Antibody Fv design against a Bacillaceae DUF2521 family protein

The target was a DUF2521 family protein from Bacillaceae, possibly a single domain of it: MGIVISLEPHRIQKEWKEEKRLLQDLDVREVKATAEKVFTPVFHRFEFPYSFLEEACMDLALEAFLSGGKFSRYVENRALPFTFQLQAGAAAGGIAEELYEFMQCWVEDDPGCYYKEMKEAVDSFIMYWWKRGLETGVRKQSTDFRKR

The starting Fv, with each chain numbered sequentially, was: VH: QVQLQQSDAELVKPGASVKISCKASGYNFTYLNMHWAKQKPEQGLEWIGYIDPETGRTKYNEKFKGKATLTADKSSSTAYMQLNSLTSEDSAVYFCKRGGLRHWGQGTTLTVSS VL: DIQMTQSPASLSVSVGETVTITCRASENVRKDLAWYQQKQGKSPQLLVYAANRLKDGVPSRFSGSGSGTQYSLKINSLQSEDFGSYYCQHFLRLPYTFGGGTRLEIK

Predicted structure:
Amino acid sequence: MGIVISLEPHRIQKEWKEEKRLLQDLDVREVKATAEKVFTPVFHRFEFPYSFLEEACMDLALEAFLSGGKFSRYVENRALPFTFQLQAGAAAGGIAEELYEFMQCWVEDDPGCYYKEMKEAVDSFIMYWWKRGLETGVRKQSTDFRKR
Amino acid sequence: QVQLQQSDAELVKPGASVKISCKASGYNFTYLNMHWAKQKPEQGLEWIGYIDPETGRTKYNEKFKGKATLTADKSSSTAYMQLNSLTSEDSAVYFCKRGGLRHWGQGTTLTVSS
Amino acid sequence: DIQMTQSPASLSVSVGETVTITCRASENVRKDLAWYQQKQGKSPQLLVYAANRLKDGVPSRFSGSGSGTQYSLKINSLQSEDFGSYYCQHFLRLPYTFGGGTRLEIK
Repeated sequence: MGIVISLEPHRIQKEWKEEKRLLQDLDVREVKATAEKVFTPVFHRFEFPYSFLEEACMDLALEAFLSGGKFSRYVENRALPFTFQLQAGAAAGGIAEELYEFMQCWVEDDPGCYYKEMKEAVDSFIMYWWKRGLETGVRKQSTDFRKR
Repeated sequence: QVQLQQSDAELVKPGASVKISCKASGYNFTYLNMHWAKQKPEQGLEWIGYIDPETGRTKYNEKFKGKATLTADKSSSTAYMQLNSLTSEDSAVYFCKRGGLRHWGQGTTLTVSS
Repeated sequence: DIQMTQSPASLSVSVGETVTITCRASENVRKDLAWYQQKQGKSPQLLVYAANRLKDGVPSRFSGSGSGTQYSLKINSLQSEDFGSYYCQHFLRLPYTFGGGTRLEIK
């Protein structure tokens, strides 16, 4: 199953080809393990199966990875230029918000002290995979782009 | 004792705008998103969108983009929905709903009458 | 958008009967689904979340089931206070659409 439910109709044929190349370096087992490690301490406060959260984490990590890879074309001297950093932050932040919104469906009446831990876990998880996508995209473009 | 208290029913003319409020109490307002839904008389529910009160970030159902604008005021723990260019199709009961599925406001009835 | 097809649209039943309401999603919603009860003139109230988990305080005669694209709410030994409207809602991804509703009337 290489295509996850988060693939939207707004994707074009060219972007699909680029996405397939990026996804060659994404290990689904690593994403699952990372999600479990990050969220298990927070998740024990919920009274439903972890599998609901795991699938959402997988979908949004994939989206984060592809989003980061999309920005790789703008990287100069191993960093995003300042002119693209705001857009990158908004993109990563939007994905994190979707995961956090999903998790809120399962919160008790008073999220109390674990609210901050939950939000921090979501932010770090999404940023990790976003950065992995960026780095992967840079590597693949350097390797493949010989006749510039 | 989470409570979502919505503003009173509104009777407005076509073409006008209205701003419906939802005052939250019993939890930290910035911790959870605030959602809005529309229910036409004798009909079902439609999800309008949500706002993250901490950041102001919003998401909308495409159907309501341009019709609804969601805002939040952290200092008064109040979320707002503004509806613009009202027509009779906007006559409905509007609910705010906190994240976590369990808590709904009491509803605000909007009547748009020519 | 994920479409939620709820059936039946309305149902007249007697106290003591067993009722099943169904909700079909246009794609697998992975049990990310809730059921609500709405009394006339009131806001919706959560009955079931995560497809099959009963909210605290809801009578045990209510139960939810299903997976994939097909979900059900069952009410055993219907009581007079159970009449009203019932809605499903999915939470797989935005927009979080509702089923069309089921109006449950007591004979």

All structures and shifts in binding described here came from computational prediction, not from measurement.

The first step, light D32->N, improved predicted binding. The aspartate in CDR-L1 had rested against target F102 and W106. Asparagine kept those contacts, reached target F52 and formed a hydrogen bond with W106. A neutral amide probably suited this aromatic patch better than a carboxylate, which is costly to shield from water. This design became the baseline.

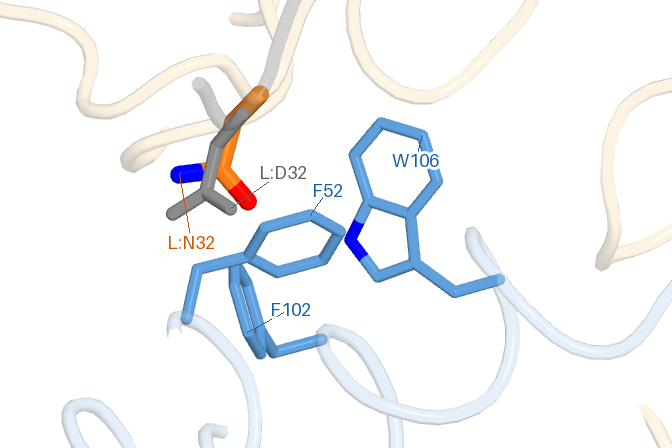
Light D32->N beside target F52, F102 and W106, with the old side chain gray, the new one orange and target residues blue. Here and below, any dashes link polar atoms that lie close in one sampled model; the text follows the consensus of the predictions, so the two can differ.

Heavy Y31->E ranked lower and was dropped. Glutamate preserved this CDR-H1 position's backbone hydrogen bond to target Y100 and its packing on Y115, but lost the ring's contacts with G112 and K116. Elsewhere, heavy R98 gained a salt bridge to target D109, while light Y96 lost its hydrogen bond to target E101. The lost contacts may have outweighed the gains in this setting.

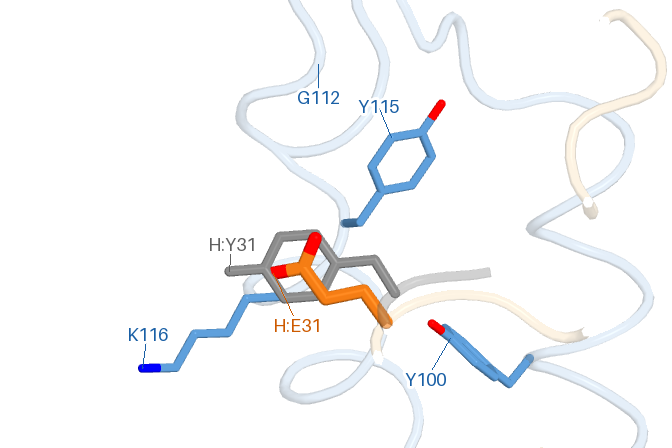
Heavy Y31->E with target Y100, G112, Y115 and K116.

The next step combined heavy R57->H, heavy G100->S and light R53->P, and computed binding went down sharply. The model could no longer place the Fv reliably. In the baseline, heavy R57 lay against target E97, heavy G100 made a backbone-to-backbone hydrogen bond with target Q104, and light R53 bonded to the backbone of target P49. Serine might have crowded the close approach of CDR-H3, or proline distorted CDR-L2, but the effects could not be separated.

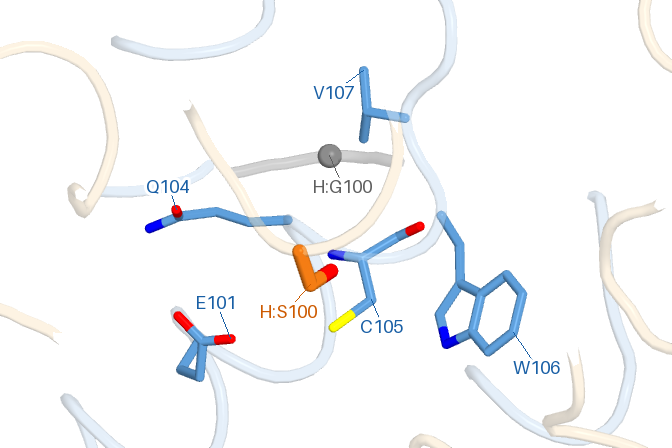
Heavy G100->S laid onto the earlier pose, near target E101, Q104, C105 and W106.

With light R30->F, predicted binding was greatly reduced and the pose became uncertain. This CDR-L1 arginine had formed salt bridges with target E55 and D59. Phenylalanine offers carboxylates neither charge nor a hydrogen-bond donor, so the change likely removed an electrostatic anchor.

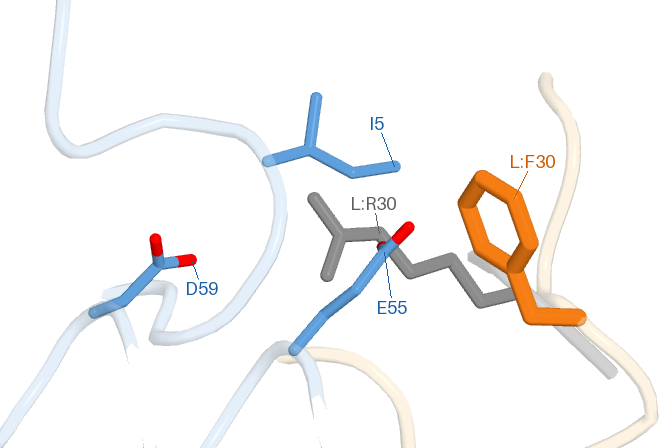
Light R30->F with target E55 and D59.

Heavy Y50->F, G100->F and L101->T together ranked far lower, with no dependable pose. Heavy Y50 in CDR-H2 had hydrogen-bonded to target E97 and packed on E101, while heavy L101 in CDR-H3 covered target C105 and W106. A ring in place of the glycine next to target Q104 could have clashed, and threonine offers less hydrophobic surface than leucine, though neither idea was tested alone.

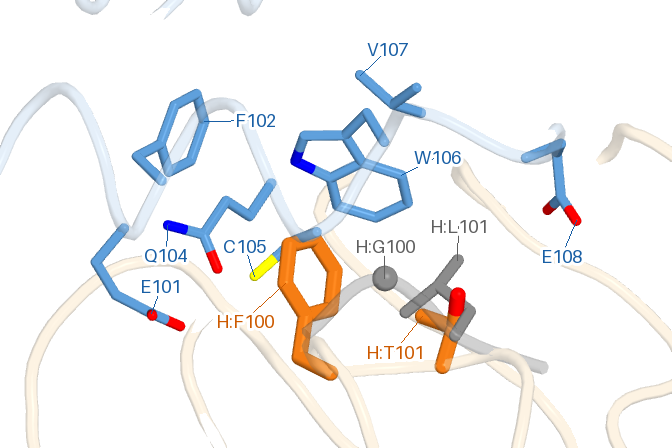
Heavy G100->F and L101->T laid onto the earlier pose, near target Q104, C105 and W106.

Heavy R98->Y was predicted to impair binding severely and left the placement unresolved. The arginine only grazed target D110 and Y115 in the baseline, so its direct contacts did not explain the drop. It may have supported CDR-H3 from the loop's base, or supplied useful charge near the target's acidic loop.

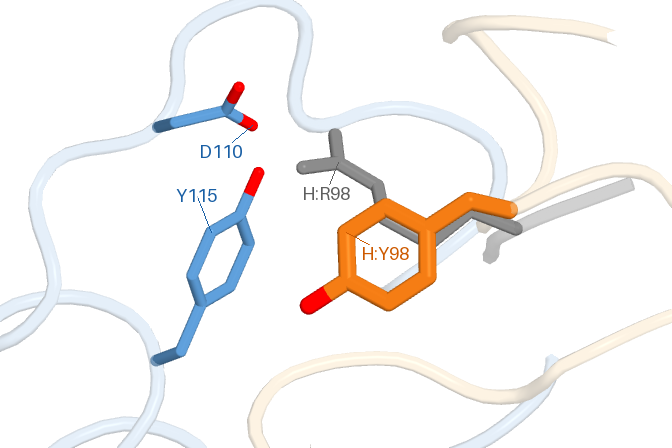
Heavy R98->Y laid onto the earlier pose, with target D110 and Y115.

Computed binding also fell steeply with heavy L32->S, which yielded no trustworthy complex. The CDR-H1 leucine had nestled against target Q104 and Y115. A small, polar serine presumably could not fill that space.

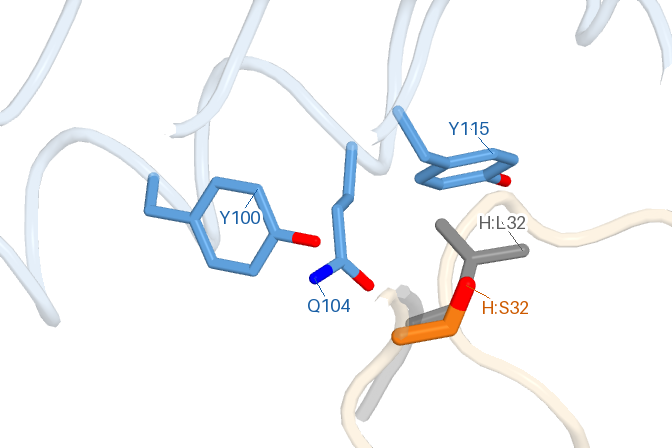
Heavy L32->S with target Y100, Q104 and Y115.

A step joining heavy H35->Y, heavy G99->E and light R30->H ranked much lower, again without a settled pose. Heavy H35 had hydrogen-bonded to target E101, and heavy G99 only brushed target Q104. Histidine, shorter than arginine and mostly uncharged, was unlikely to preserve the light R30 salt bridges, and the new glutamate faced an already acidic surface. Any of these changes could have contributed. The light D32->N design remained the baseline.

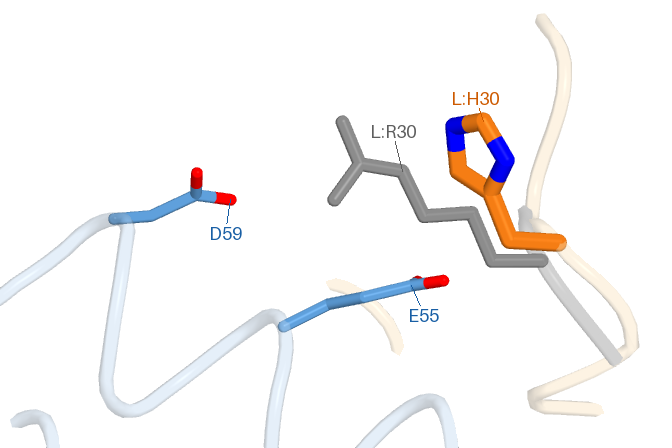
Light R30->H laid onto the earlier pose, with target E55 and D59.

Heavy Y31->E, E54->D and R57->Y together were predicted to improve binding. In CDR-H2, heavy E54 had scarcely reached target K119, whereas the shorter aspartate formed a salt bridge with it. Heavy Y57 kept the arginine's contact with target E97 and extended onto G94, where the absence of a side chain leaves room for a ring. Heavy T55 took over the hydrogen bond to target E97 from heavy Y50, heavy R98 paired with target D109, and heavy R102 switched from D109 to E108. Heavy E31 gave up the same contacts as when it ranked lower alone, suggesting that the benefit came from the CDR-H2 changes or from the combination. All three entered the baseline.

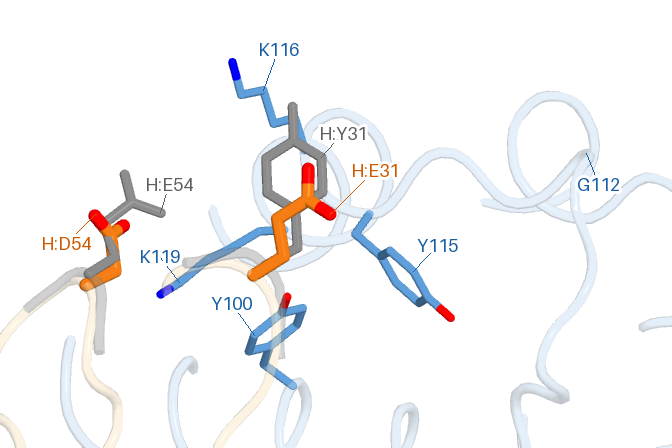
Heavy Y31->E and E54->D with target Y100, Y115, K116 and K119.

Predicted binding dropped a long way with heavy D52->R, heavy G99->Y and light N32->L, and no convincing pose emerged. Heavy D52 had sat close to the like-charged target E97 but also formed a salt bridge with target K119, which arginine would tend to repel. Tyrosine added bulk to CDR-H3 near target Q104, and leucine removed the amide beside target W106. The cause could not be narrowed to one change.

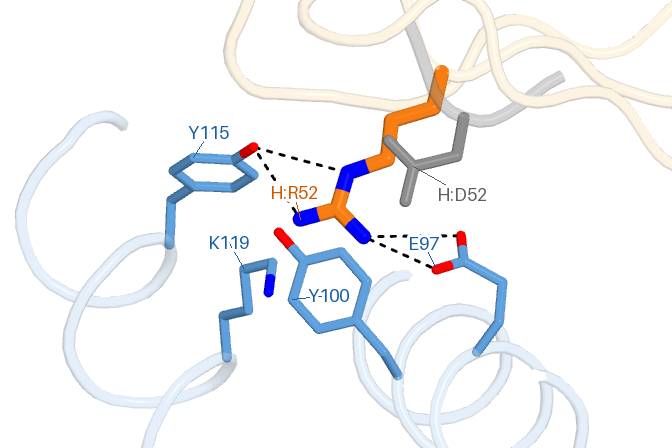
Heavy D52->R with target E97, Y100, Y115 and K119.

The step with heavy Y50->F, heavy R102->K and light F91->Y ranked higher. Heavy F50 still packed on target E101, and the hydroxyl it lacked had already lost its bond to E97. Light Y91 in CDR-L3 covered target C105 and W106 as phenylalanine had. Heavy K102 traded the arginine's salt bridge with target E108 for one with D109 and added a backbone hydrogen bond to E108. Heavy R98 and L101 also engaged target E108, although heavy L101 and light Y49 lost contact with target W106. A closer fit between CDR-H3 and the acidic loop was a plausible explanation, but no change was isolated. This became the new baseline.

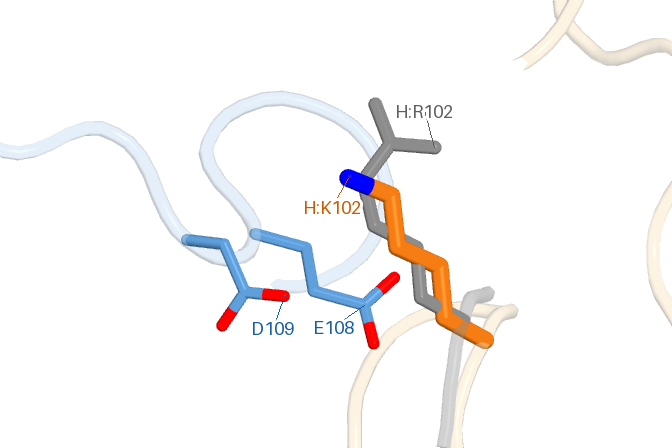
Heavy R102->K with target E108 and D109.

Heavy D52->L left predicted binding essentially unchanged. Leucine made only glancing contact with target E97, Y100 and K119. The salt bridges from heavy D52 and D54 to target K119 disappeared, as did the hydrogen bond from heavy T55 to target E97. Relief from repulsion with E97 may have offset those losses. The baseline kept its aspartate.

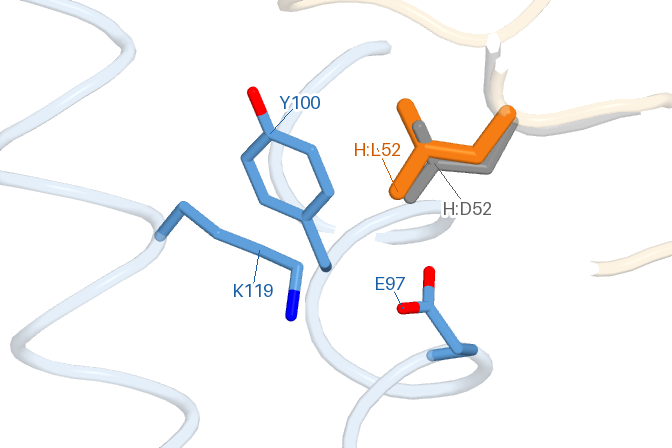
Heavy D52->L with target E97, Y100 and K119.

Heavy H35->Y, heavy F50->N and light L92->M greatly reduced predicted binding. Heavy Y35 still bonded to and packed on target E101, while heavy N50 replaced ring packing on that glutamate with a hydrogen bond. Light L92 had been marginally in contact with target F102, and methionine found no consistent partner. Heavy N33 gained contacts with target E97 and E101, but light Y96 lost its hold on E101 and heavy T55 its bond to E97. New hydrogen bonds apparently did not make up for disturbing the aromatic enclosure around E101, though the individual effects were unresolved.

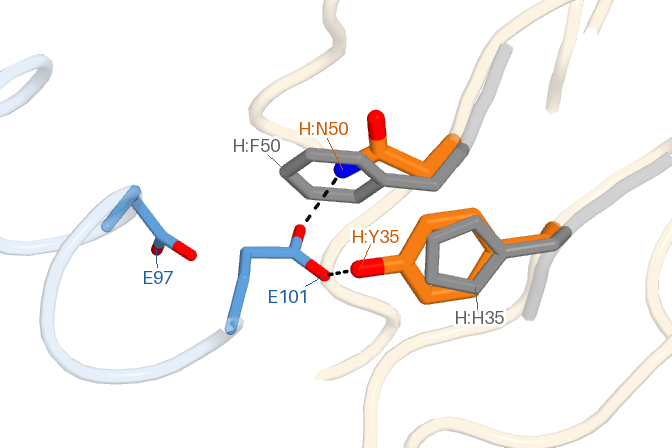
Heavy H35->Y and F50->N with target E97 and E101.

Heavy N33->D, D52->R and T55->I sent computed binding far down, and the pose could not be established. Heavy N33 had hydrogen-bonded to target E101 and, through a backbone bond, to Q104. Aspartate would put like charges together at E101, arginine would do so at target K119, and isoleucine could not reproduce the threonine's bond to target E97. Each was a possible contributor.

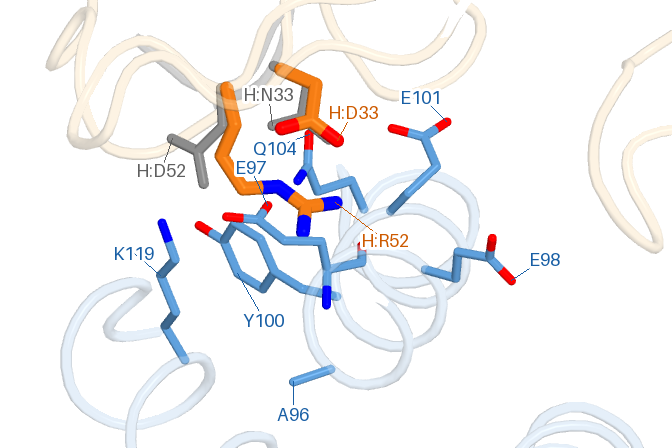
Heavy D52->R and N33->D laid onto the earlier pose, near target E97, E101, Q104 and K119.

Heavy E31->F, N33->T and F50->Y ranked far lower. The Fv adopted a different pose, leaving behind these positions' contacts with target Y100, E101, Q104 and Y115. Heavy F31 instead lay on a hydrophobic patch of target L26, V28, V31, M58 and L62, heavy T33 bonded to target E55, and heavy Y50 met the target's own Y50. Since heavy Y50 had been compatible with the original pose, the CDR-H1 changes were the likelier cause.

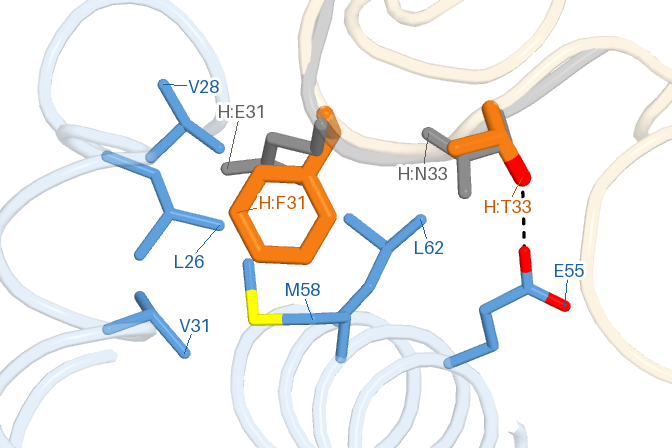
Heavy E31->F and N33->T near target L26, V28, V31, E55, M58 and L62, with the old binder laid onto the new pose.

The best design was the baseline set by the heavy Y50->F, heavy R102->K and light F91->Y step. It also carried light D32->N and heavy Y31->E, E54->D and R57->Y, had a confidently predicted interface, and ranked far higher than the start: VH: QVQLQQSDAELVKPGASVKISCKASGYNFTELNMHWAKQKPEQGLEWIGFIDPDTGYTKYNEKFKGKATLTADKSSSTAYMQLNSLTSEDSAVYFCKRGGLKHWGQGTTLTVSS VL: DIQMTQSPASLSVSVGETVTITCRASENVRKNLAWYQQKQGKSPQLLVYAANRLKDGVPSRFSGSGSGTQYSLKINSLQSEDFGSYYCQHYLRLPYTFGGGTRLEIK

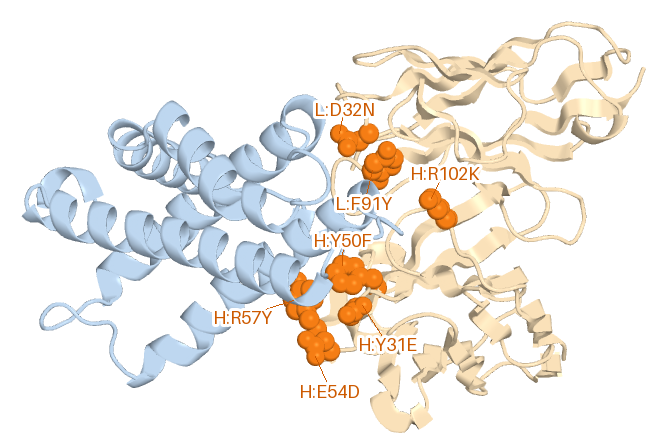
The final complex, with the target pale blue, the binder pale orange and side chains that differ from the start as orange spheres.

Overall, the predictions favored hydrogen-bond donors and aromatic rings around target E101, supplied by heavy N33, H35 and F50 and light Y96. They favored positive charge at the acidic flanks, with light R30 facing target E55 and D59, and heavy R98 and K102 facing target E108 and D109. Target Q104 and Y115 were well served by a hydrophobic heavy L32, and target F102, C105 and W106 by a neutral amide at light 32, a ring at light 91 and leucine at heavy 101. Single changes gave the firmest support for light R30, light N32, heavy L32 and heavy R98. Heavy D54 near target K119 and heavy Y57 over target G94 were supported only in combination, and the K119 salt bridges appeared dispensable when heavy D52 was replaced by leucine.

The predictions argued against swapping light R30 or heavy R98 for an aromatic residue, or heavy L32 for a small polar one. More tentatively, because these came only in combined steps, they disfavored enlarging heavy G99 or G100, placing arginine at heavy 52, and replacing heavy N33 or H35 beside target E101.